Researcher: The target is Teneurin-2, with this sequence: MLQHRYDVQGNRTETQMPDGRTLRYLYYGSGHLQQINLGRDVISEFTRDHLHREVQRSQGRLDTRRMYDRTGRLTRKLTCKGMRGVVPETFIDREYAYSGQDELLKKRHSRQGVTDYFYDTTGRITACRNEAYLDSWQYDAAANLLDRRQGETAQAGAGSVVPFNRITSYRGLHYRYDEYGRVVGKAGP

The starting minibinder is: DEEFDEVLEIYLEFLADEMDMTQQEIIEAITTFLEVYSEFKESGGSKEELEEKFYDKIEEFIRRNQ

Backbone model:
């Protein structure tokens, strides 16, 4: 069982492991996480800009950089793997593009390819398309996903209810969702 | 400890792929992985059981953050 300690601001400062090792969390300023240590090893280290946004994270052999546009939206996460002092190789590279309404339009992932996101005129997501999958959502006029569209629009278009269990993959696993967005199942590829 | 190093690598690769996490979510993810690892060491389970438990936790994080 893990035991935790906190400072007067409520920041978690320590976690005591049953095996005698201590996880320590170091902060600066008003509580910006800077470092996570396990015993004498630094397992995560964070570098932040003057707005305290994460711009770099070191975790073992991994070095992740985060880039923001002028409005503060994340536009890129670049993770490289290798030892410091040797030219690191790209491990994962993700780029993000946004609409003028701050909607995520596109994510480019160096391993998973490009994902496009589509929205209705009210800003609700209607589709998420990738080479490996397509997820879609339908809404009635009252923003309900179920029942009302079935009863009211069954004759008008047959598409009033969200007819799909979404499948979203992670590392070859596929997830199914109910009408409330909760995971209700998984399957291998 | 090779098992710990492998578990930590899985965790670090997950964080490299993760959705945007607040610093509180990062702390919770680390403590969750360590809690699972501690239970594994007490129970004496297989490496495959440990990996499955970690992937189950990753799925839980994905579900919460969608």
């Amino acid at each position: 069982m893990l035991q935790h300690r906190y400072d007067v601001q409520g920041n978690r400062t320590e976690t005591q492991m049953p095996d005698g090792r201590t996880l320590r969390y170091l902060y600066y300023g008003s509580g910006h996480l800077q470092q996570i240590n396990l015993g004498r090893d630094v397992i995560s280290e964070f570098t932040r800009d003057h707005l305290h946004r994460e711009v770099q994270r070191s975790q073992g052999r991994l070095d992740t950089r985060r880039m923001y546009d002028r409005t503060g939206r994340l536009t890129r996460k670049l993770t490289c793997k290798g030892m410091r002092g040797v030219v690191p190789e790209t491990f994962i590279d993700r780029e993000y593009a946004y609409s003028g309404q701050d909607e995520l339009l596109k994510k480019r992932h160096s391993r998973q390819g490009v994902t496009d996101y589509f929205y209705d005129t009210t800003g609700r997501i209607t589709a998420c398309r990738n080479e490996a999958y397509l997820d879609s959502w339908q809404y009635d006029a009252a923003a309900n996903l179920l029942d009302r569209r079935q009863g009211e629009t069954a004759q008008a278009g047959a598409g009033s209810v969200v007819p799909f269990n979404r499948i979203t993959s992670y590392r070859g696993l596929h997830y199914r969702y109910d009408e409330y967005g909760r995971v209700v199942g998984k399957a291998g590829p | 400890d090779e098992e710990f190093d492998e578990v930590l690598e899985i965790y670090l690769e997950f964080l490299a792929d993760e959705m945007d996490m607040t610093q509180q979510e990062i702390i919770e993810a680390i403590t969750t992985f360590l809690e699972v690892y501690s239970e594994f060491k007490e129970s004496g389970g297989s490496k495959e059981e440990l990996e499955e438990k970690f992937y189950d936790k990753i799925e839980e994080f994905i579900r919460r953050n969608q």

Modeller: All the structures here, and all the verdicts on binding, are computed rather than measured.

Researcher: Does Ile27Met, in the binder's second helix, strengthen or weaken the complex?

Modeller: It is predicted to weaken it. Methionine touches the same target residues as isoleucine, Arg12, Tyr25 and Leu33, so the local contacts don't explain why. Farther off, binder Asp17 loses its hydrogen bond to target His109.

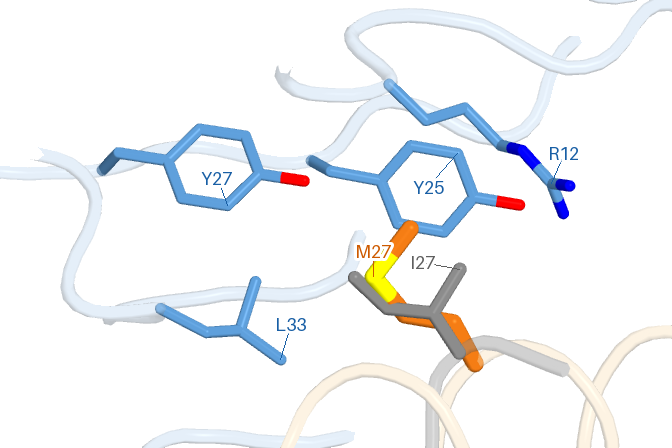
Ile27Met beside target Arg12, Tyr25 and Leu33, with the old side chain gray, the new one orange and target residues blue. The close-ups each come from a single predicted structure, whose polar contacts are dashed; only those that persist from model to model count as bonds in the text.

Researcher: Is Ile27Val/Leu34Phe something I'd regret ordering?

Modeller: Probably; predicted binding gets far worse, with no reliable placement of the binder. Binder Leu34 normally rests against target Met17 and Leu23. A ring may crowd that spot, or valine may underfill position 27, but the effects can't be separated.

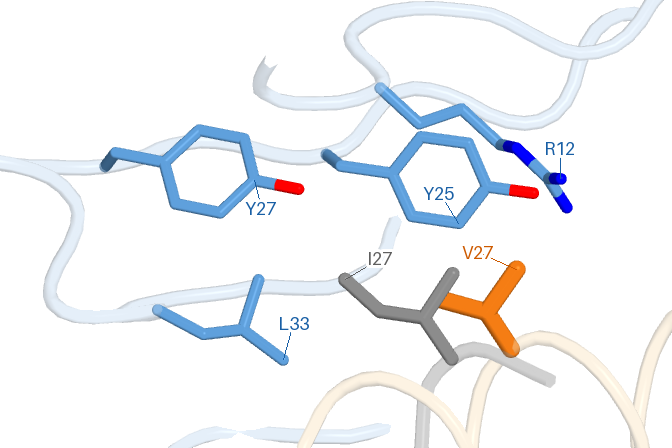
Ile27Val with target Arg12, Tyr25, Tyr27 and Leu33.

Researcher: Is binding diminished with Tyr37Glu, farther along that helix?

Modeller: Yes, in the prediction. Tyrosine only grazes target Arg21, and glutamate forms a salt bridge with it, but binder Ile27 loses contact with target Arg12. A charge pair at the edge of the interface may be worth too little to compensate.

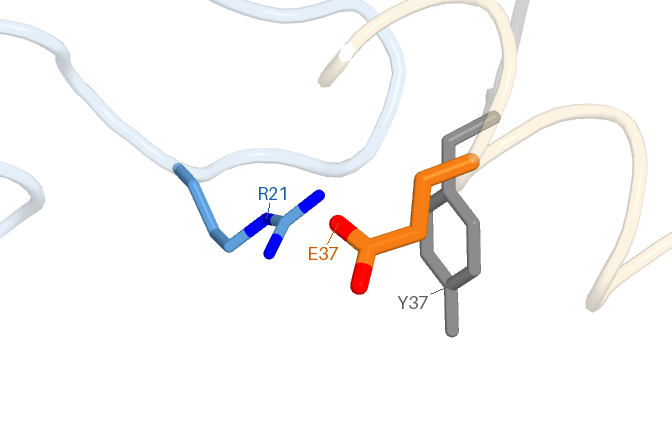
Tyr37Glu with target Arg21.

Researcher: Would Glu13Tyr/Glu35Phe be preferred over the running best?

Modeller: No, the starting design is expected to bind better, and the mutant's pose is uncertain. It gives up first-helix Glu13, which pairs with target Lys81 and Arg171, and second-helix Glu35, which lies against target Leu2. Either could be responsible.

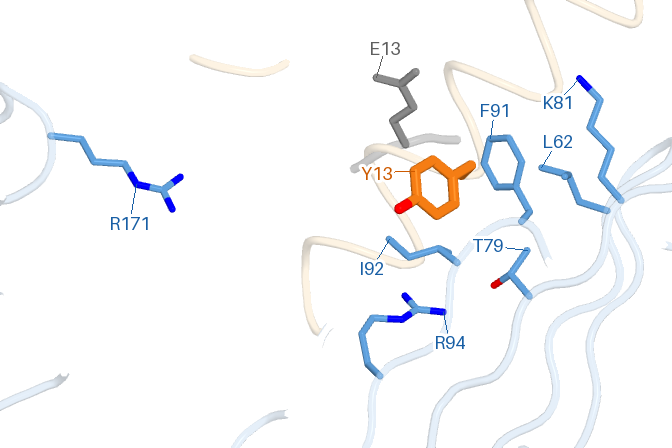
Glu13Tyr with target Lys81, Phe91, Ile92 and Arg171.

Researcher: Does Glu9Arg/Ala16Val, in the first helix, strengthen or weaken the complex?

Modeller: It weakens it greatly in the model, leaving no trustworthy pose. Binder Glu9 pairs with target Lys81, which would plausibly repel arginine. Binder Ala16 sits against target Thr79, and valine's share of the loss is unknown.

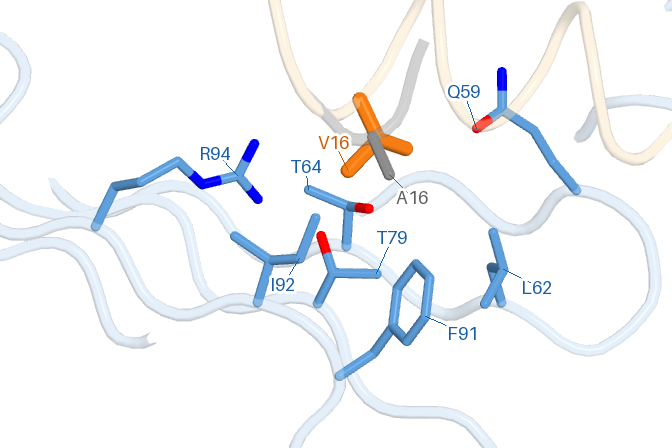
Ala16Val with target Thr79, Ile92 and Arg94.

Researcher: Would I regret ordering Asp20Arg/Ile26Lys?

Modeller: Probably; computed binding is far worse, and the binder can't be placed with confidence. Its loop residue Asp20 normally pairs with target Arg66, while Ile26, in the second helix, rests on target Phe46. Both mutations bring positive charge toward target arginines, a likely source of repulsion.

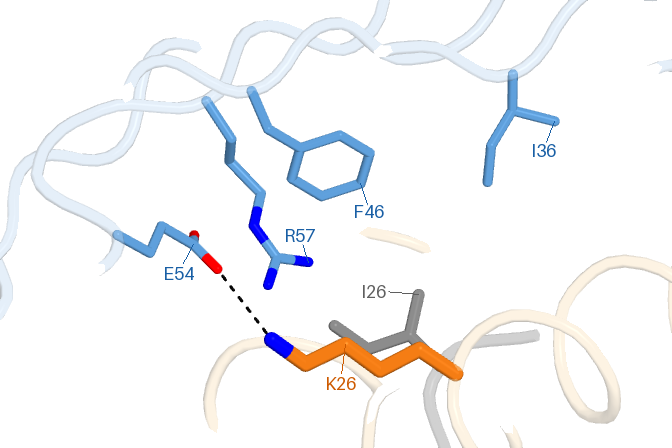
Ile26Lys with target Ile36, Phe46, Glu54 and Arg57.

Researcher: Is binding diminished with Asp20Asn/Glu28Gln?

Modeller: No, predicted binding is about the same, so the starting design remains the running best. Asparagine keeps a hydrogen bond to target Arg66 in place of the salt bridge. Binder Glu28 only brushes target Arg12, and glutamine makes no lasting contact. Neither charge appears essential.

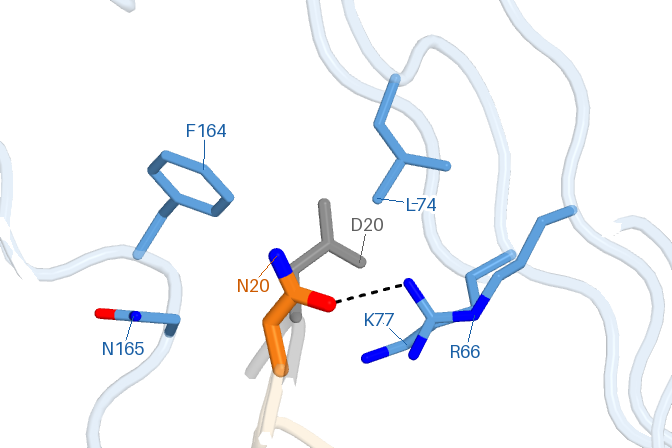
Asp20Asn with target Arg66, Leu74 and Lys77.

Researcher: Would Ala16Glu/Asp17Glu, in the first helix, be preferred over the running best?

Modeller: Yes, it is predicted to bind better and becomes the running best. Where alanine touched target Thr79, Glu16 reaches salt bridges with target Arg57, Arg66 and Lys77. Binder residue 17, previously against target Ile92 and His109, now pairs with target Arg94 and Lys107. The binder shifts, and its Glu9 lets go of target Lys81. Long acidic side chains seem to suit this basic patch, though the credit belongs to the pair.

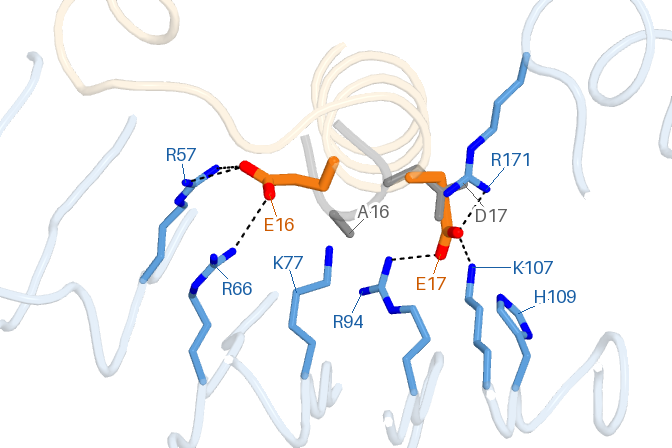
Ala16Glu/Asp17Glu with target Arg57, Arg66, Lys77, Arg94 and Lys107, the old binder laid onto the new pose.

Researcher: Does Ile26Leu strengthen or weaken the complex?

Modeller: Neither, by the prediction, so it isn't kept. Leucine retains the contact with target Phe46 and adds target Ile36, while a shift brings binder Ser38 against target Pro18. These similar hydrophobic side chains seem interchangeable here.

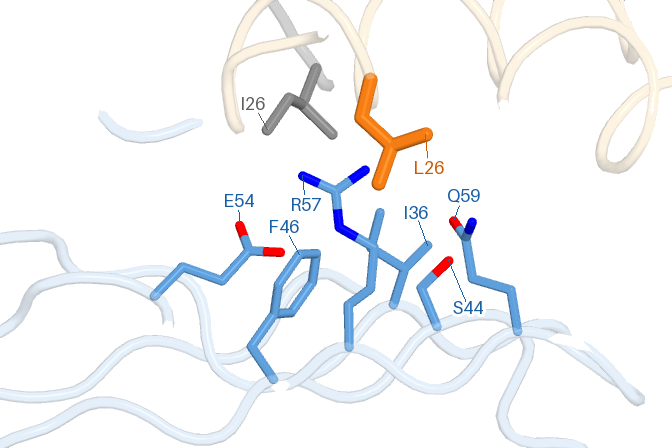
Ile26Leu with target Ile36, Phe46 and Arg57.

Researcher: Is Glu13Tyr/Thr31Glu an order I'd regret?

Modeller: No, it improves predicted binding and becomes the running best. In the second helix, Thr31 hardly reaches the target. Glu31 forms a salt bridge with target Arg12, hydrogen-bonds to target Thr15 and Tyr25, and lies against target Leu2. Binder position 13 trades polar contacts with target Thr79 and Arg94 for packing against target Phe91 and Ile92, and the pose shifts. So tyrosine is acceptable there in this setting, although its own contribution isn't isolated.

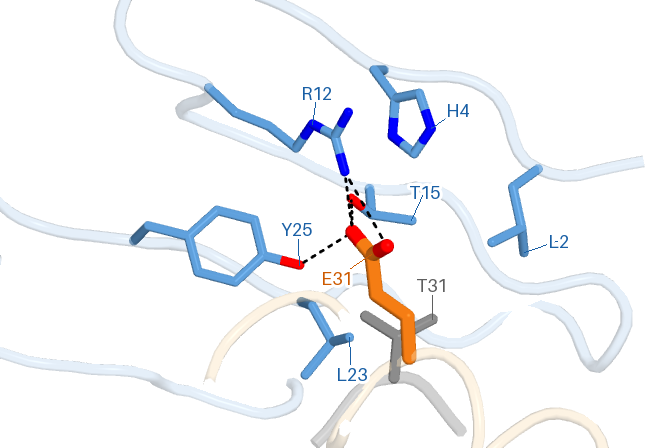
Thr31Glu with target Leu2, Arg12, Thr15 and Tyr25.

Researcher: Is binding diminished with Ile30Met/Glu35Ser/Gln66Leu?

Modeller: Yes, sharply, according to the model. Met30 keeps target Ile36 and Ile43 but loses target Leu23. Ser35 scarcely reaches target Leu2, and binder Glu31 loses that contact too as the pose moves. The binder's last residue switches from target Arg182 to Lys186. Looser packing along the second helix is a plausible cause.

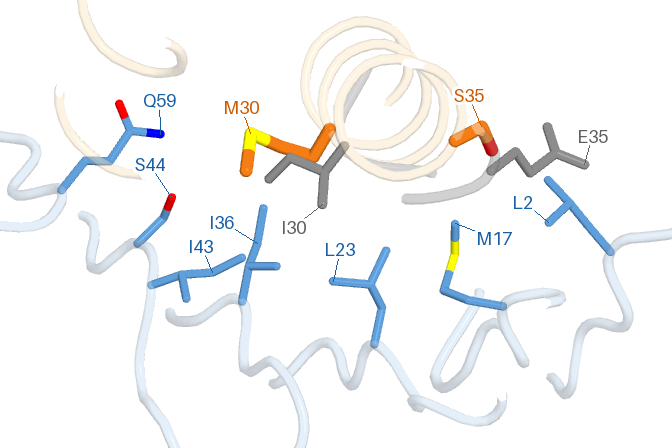
Ile30Met/Glu35Ser with target Leu2, Leu23, Ile36 and Ile43.

Researcher: Would Glu31Asp/Glu35Lys/Glu51Pro be preferred over the running best?

Modeller: No, the running best is predicted to bind far better. The shorter Asp31 still pairs with target Arg12 but loses the hydrogen bonds to target Thr15 and Tyr25. Lys35 only skims target Leu2. In the shifted pose, binder Ile27 and Ile30 come away from target Leu33 and Leu23. Glutamate's reach at 31 may matter, but Pro51, which has no stable target contact, could also distort the third helix.

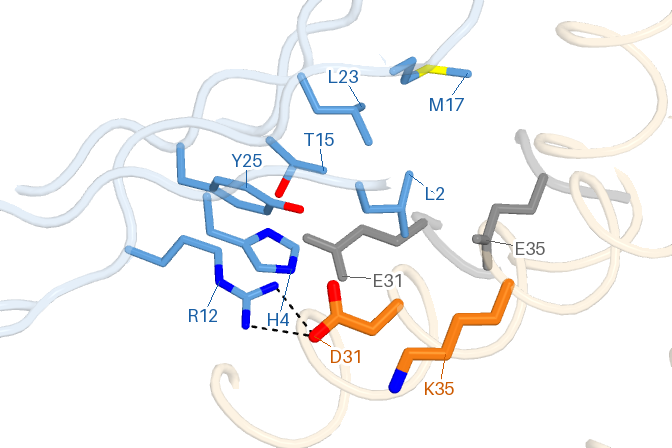
Glu31Asp/Glu35Lys with target Leu2, Arg12, Thr15 and Tyr25.

Researcher: Does Glu16Arg/Asp20Gln strengthen or weaken the complex?

Modeller: The prediction is a much weaker complex, with no dependable pose. Binder Asp20 hardly touches target Arg66 in the running best, so suspicion falls on Arg16, which puts positive charge where glutamate pairs with target Arg57, Arg66 and Lys77.

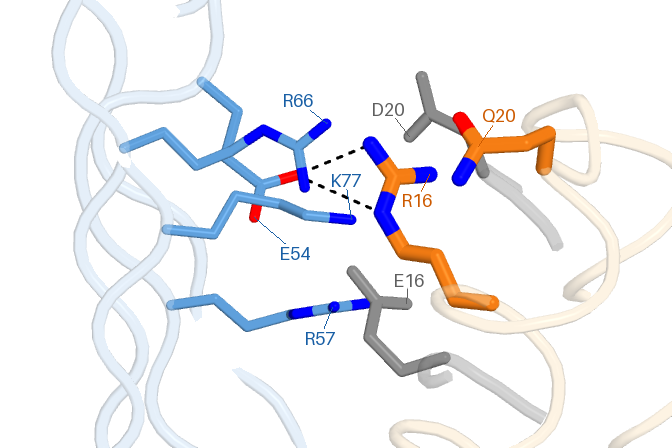
Glu16Arg/Asp20Gln with target Arg57, Arg66 and Lys77.

Researcher: Would I regret ordering Glu16Arg/Gln66Met?

Modeller: Probably; modelled binding is far worse and the placement is again unclear. Binder Gln66 normally leans on target Arg182, and changing it may contribute. Still, Arg16 is common to both mutants, which points to repulsion from the basic patch.

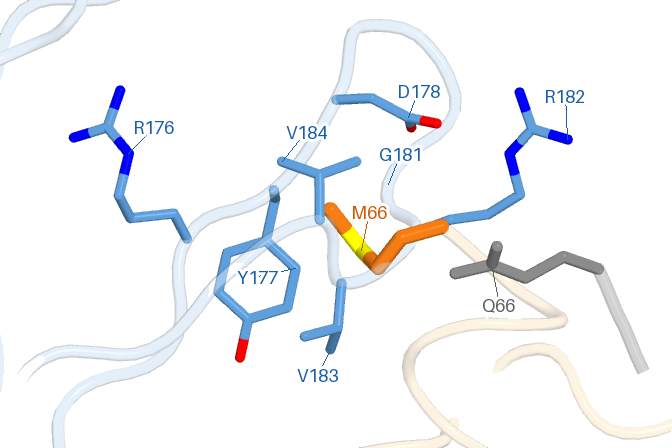
Gln66Met with target Arg182 and Val183, the mutant laid onto the earlier design's pose.

Researcher: Is binding diminished with Gln23Pro/Ile26Asp/Tyr55Pro?

Modeller: No, predicted binding is enhanced, making this the running best. Binder Gln23 had hydrogen bonds to target Arg48 and the target backbone. Pro23 instead nestles against target Leu33 and Phe46, near the start of the second helix, where proline is usually tolerated. Asp26 keeps the contact with target Phe46 and adds a salt bridge to target Arg57 and hydrogen bonds to target Ser44 and Gln59.

In the third helix, Pro55 gives up tyrosine's hydrogen bond to the backbone of target Ile167. The pose shifts, and binder Glu16 and Glu17 lose their pairings with target Arg66 and Arg94. The new polar contacts at 26 may outweigh those losses, but no single mutation can be credited.

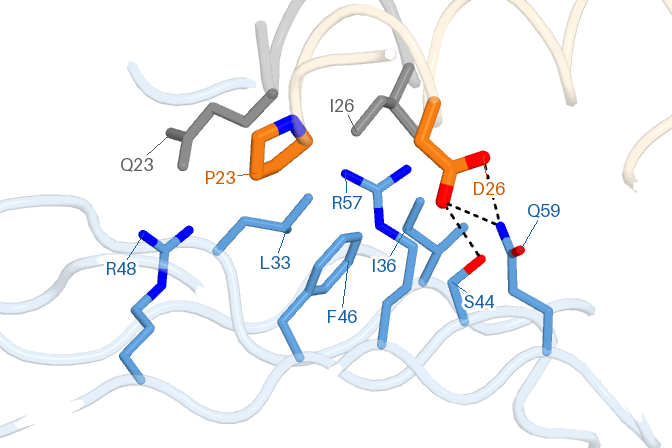
Gln23Pro/Ile26Asp with target Leu33, Ser44, Phe46, Arg57 and Gln59.

Researcher: Would Glu9Asp/Ile27Met be preferred over the running best?

Modeller: No, neither is expected to bind better, so the mutations aren't kept. Asp9 still pairs with target Arg61 but falls short of target Lys81. Met27 retains target Tyr25 and Leu33 while trading target Ile36 for Arg12. Binder Glu16 and Glu17 gain packing against target Phe91, perhaps offsetting the losses. Methionine's earlier cost may depend on its surroundings, or be masked here.

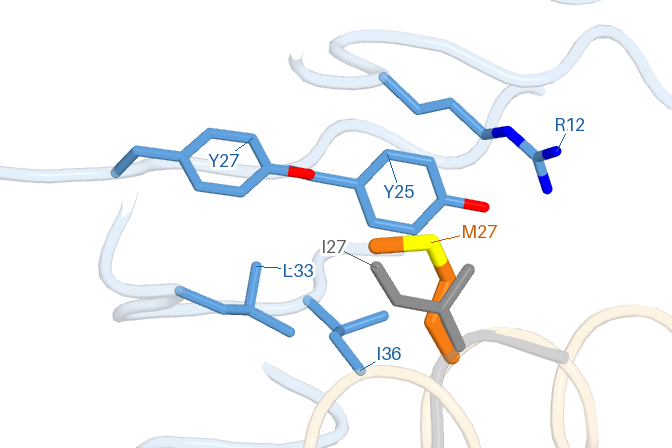
Ile27Met with target Arg12, Tyr25, Leu33 and Ile36.

Researcher: Does Met21Pro, in the loop between the first and second helices, strengthen or weaken the complex?

Modeller: It strengthens it in the prediction and becomes the running best. The backbone hydrogen bond to target Arg57 disappears, and proline only grazes target Arg66, so the benefit looks indirect. As the pose shifts, binder Glu16 regains target Arg66 and binder Glu17 regains target Arg94, at the cost of some packing against target Ile92 and Phe46. A stiffer loop may hold those acids in a better position.

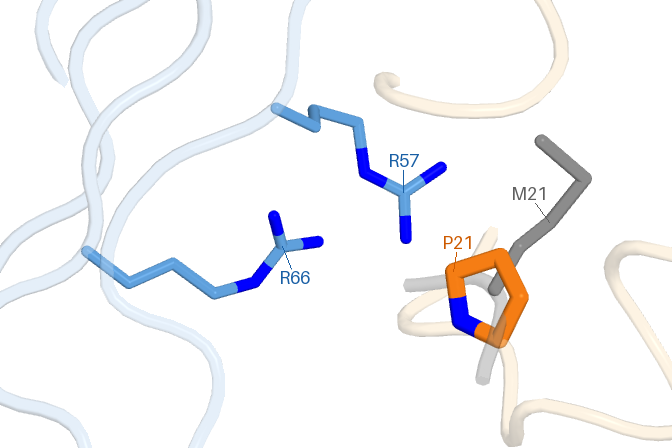
Met21Pro with target Arg57 and Arg66.

Researcher: Is Glu31Gln something I'd regret ordering?

Modeller: Probably; predicted binding gets worse. Glutamine preserves the hydrogen bonds to target Thr15 and Tyr25, but loses the salt bridge to target Arg12 and the contact with target Leu2. The pose shifts, and added packing by binder Pro23 and Asp26 doesn't make up the difference. With side-chain length nearly unchanged, this suggests the charge itself matters.

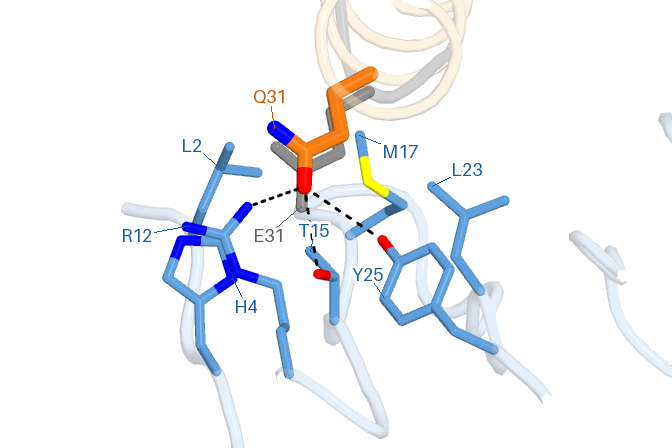
Glu31Gln with target Leu2, Arg12, Thr15 and Tyr25.

Researcher: Which design is best overall?

Modeller: The one carrying Glu13Tyr/Ala16Glu/Asp17Glu/Met21Pro/Gln23Pro/Ile26Asp/Thr31Glu/Tyr55Pro. It is predicted to bind far better than the start, with a confidently modelled interface. Its sequence is: DEEFDEVLEIYLYFLEEEMDPTPQEDIEAIETFLEVYSEFKESGGSKEELEEKFPDKIEEFIRRNQ

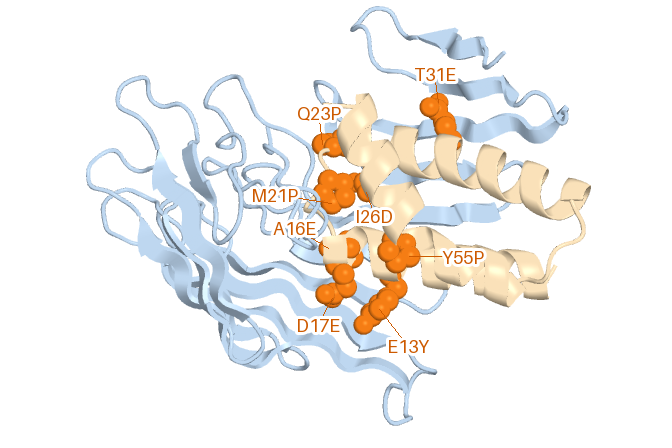
The whole final complex, with the target pale blue, the binder pale orange and side chains that differ from the start as orange spheres.

Researcher: What does this target want from a binder?

Modeller: The predictions favor acids facing its basic residues. Binder Glu16 meets target Arg57, Arg66 and Lys77, Glu17 meets target Arg94, and Glu9 meets target Arg61 and Lys81. Binder Asp26 also pairs with target Arg57, despite sitting near target Glu54. Position 31 does best with glutamate, apparently needing both charge for target Arg12 and reach for target Thr15 and Tyr25.

They also favor a close hydrophobic fit, with binder Ile27, Ile30 and Leu34 covering target Met17, Leu23, Tyr25, Leu33, Ile36 and Ile43, and binder Tyr13 against target Ile92. Proline at binder position 21 seems to help by shaping the loop.

Avoid positive charge at binder positions 9, 16, 20 and 26, especially 16, though each was tried only alongside another mutation. Be wary of reshaping the hydrophobic side chains at 27, 30 and 34 or replacing Glu35, and don't assume an extra peripheral salt bridge will improve predicted binding.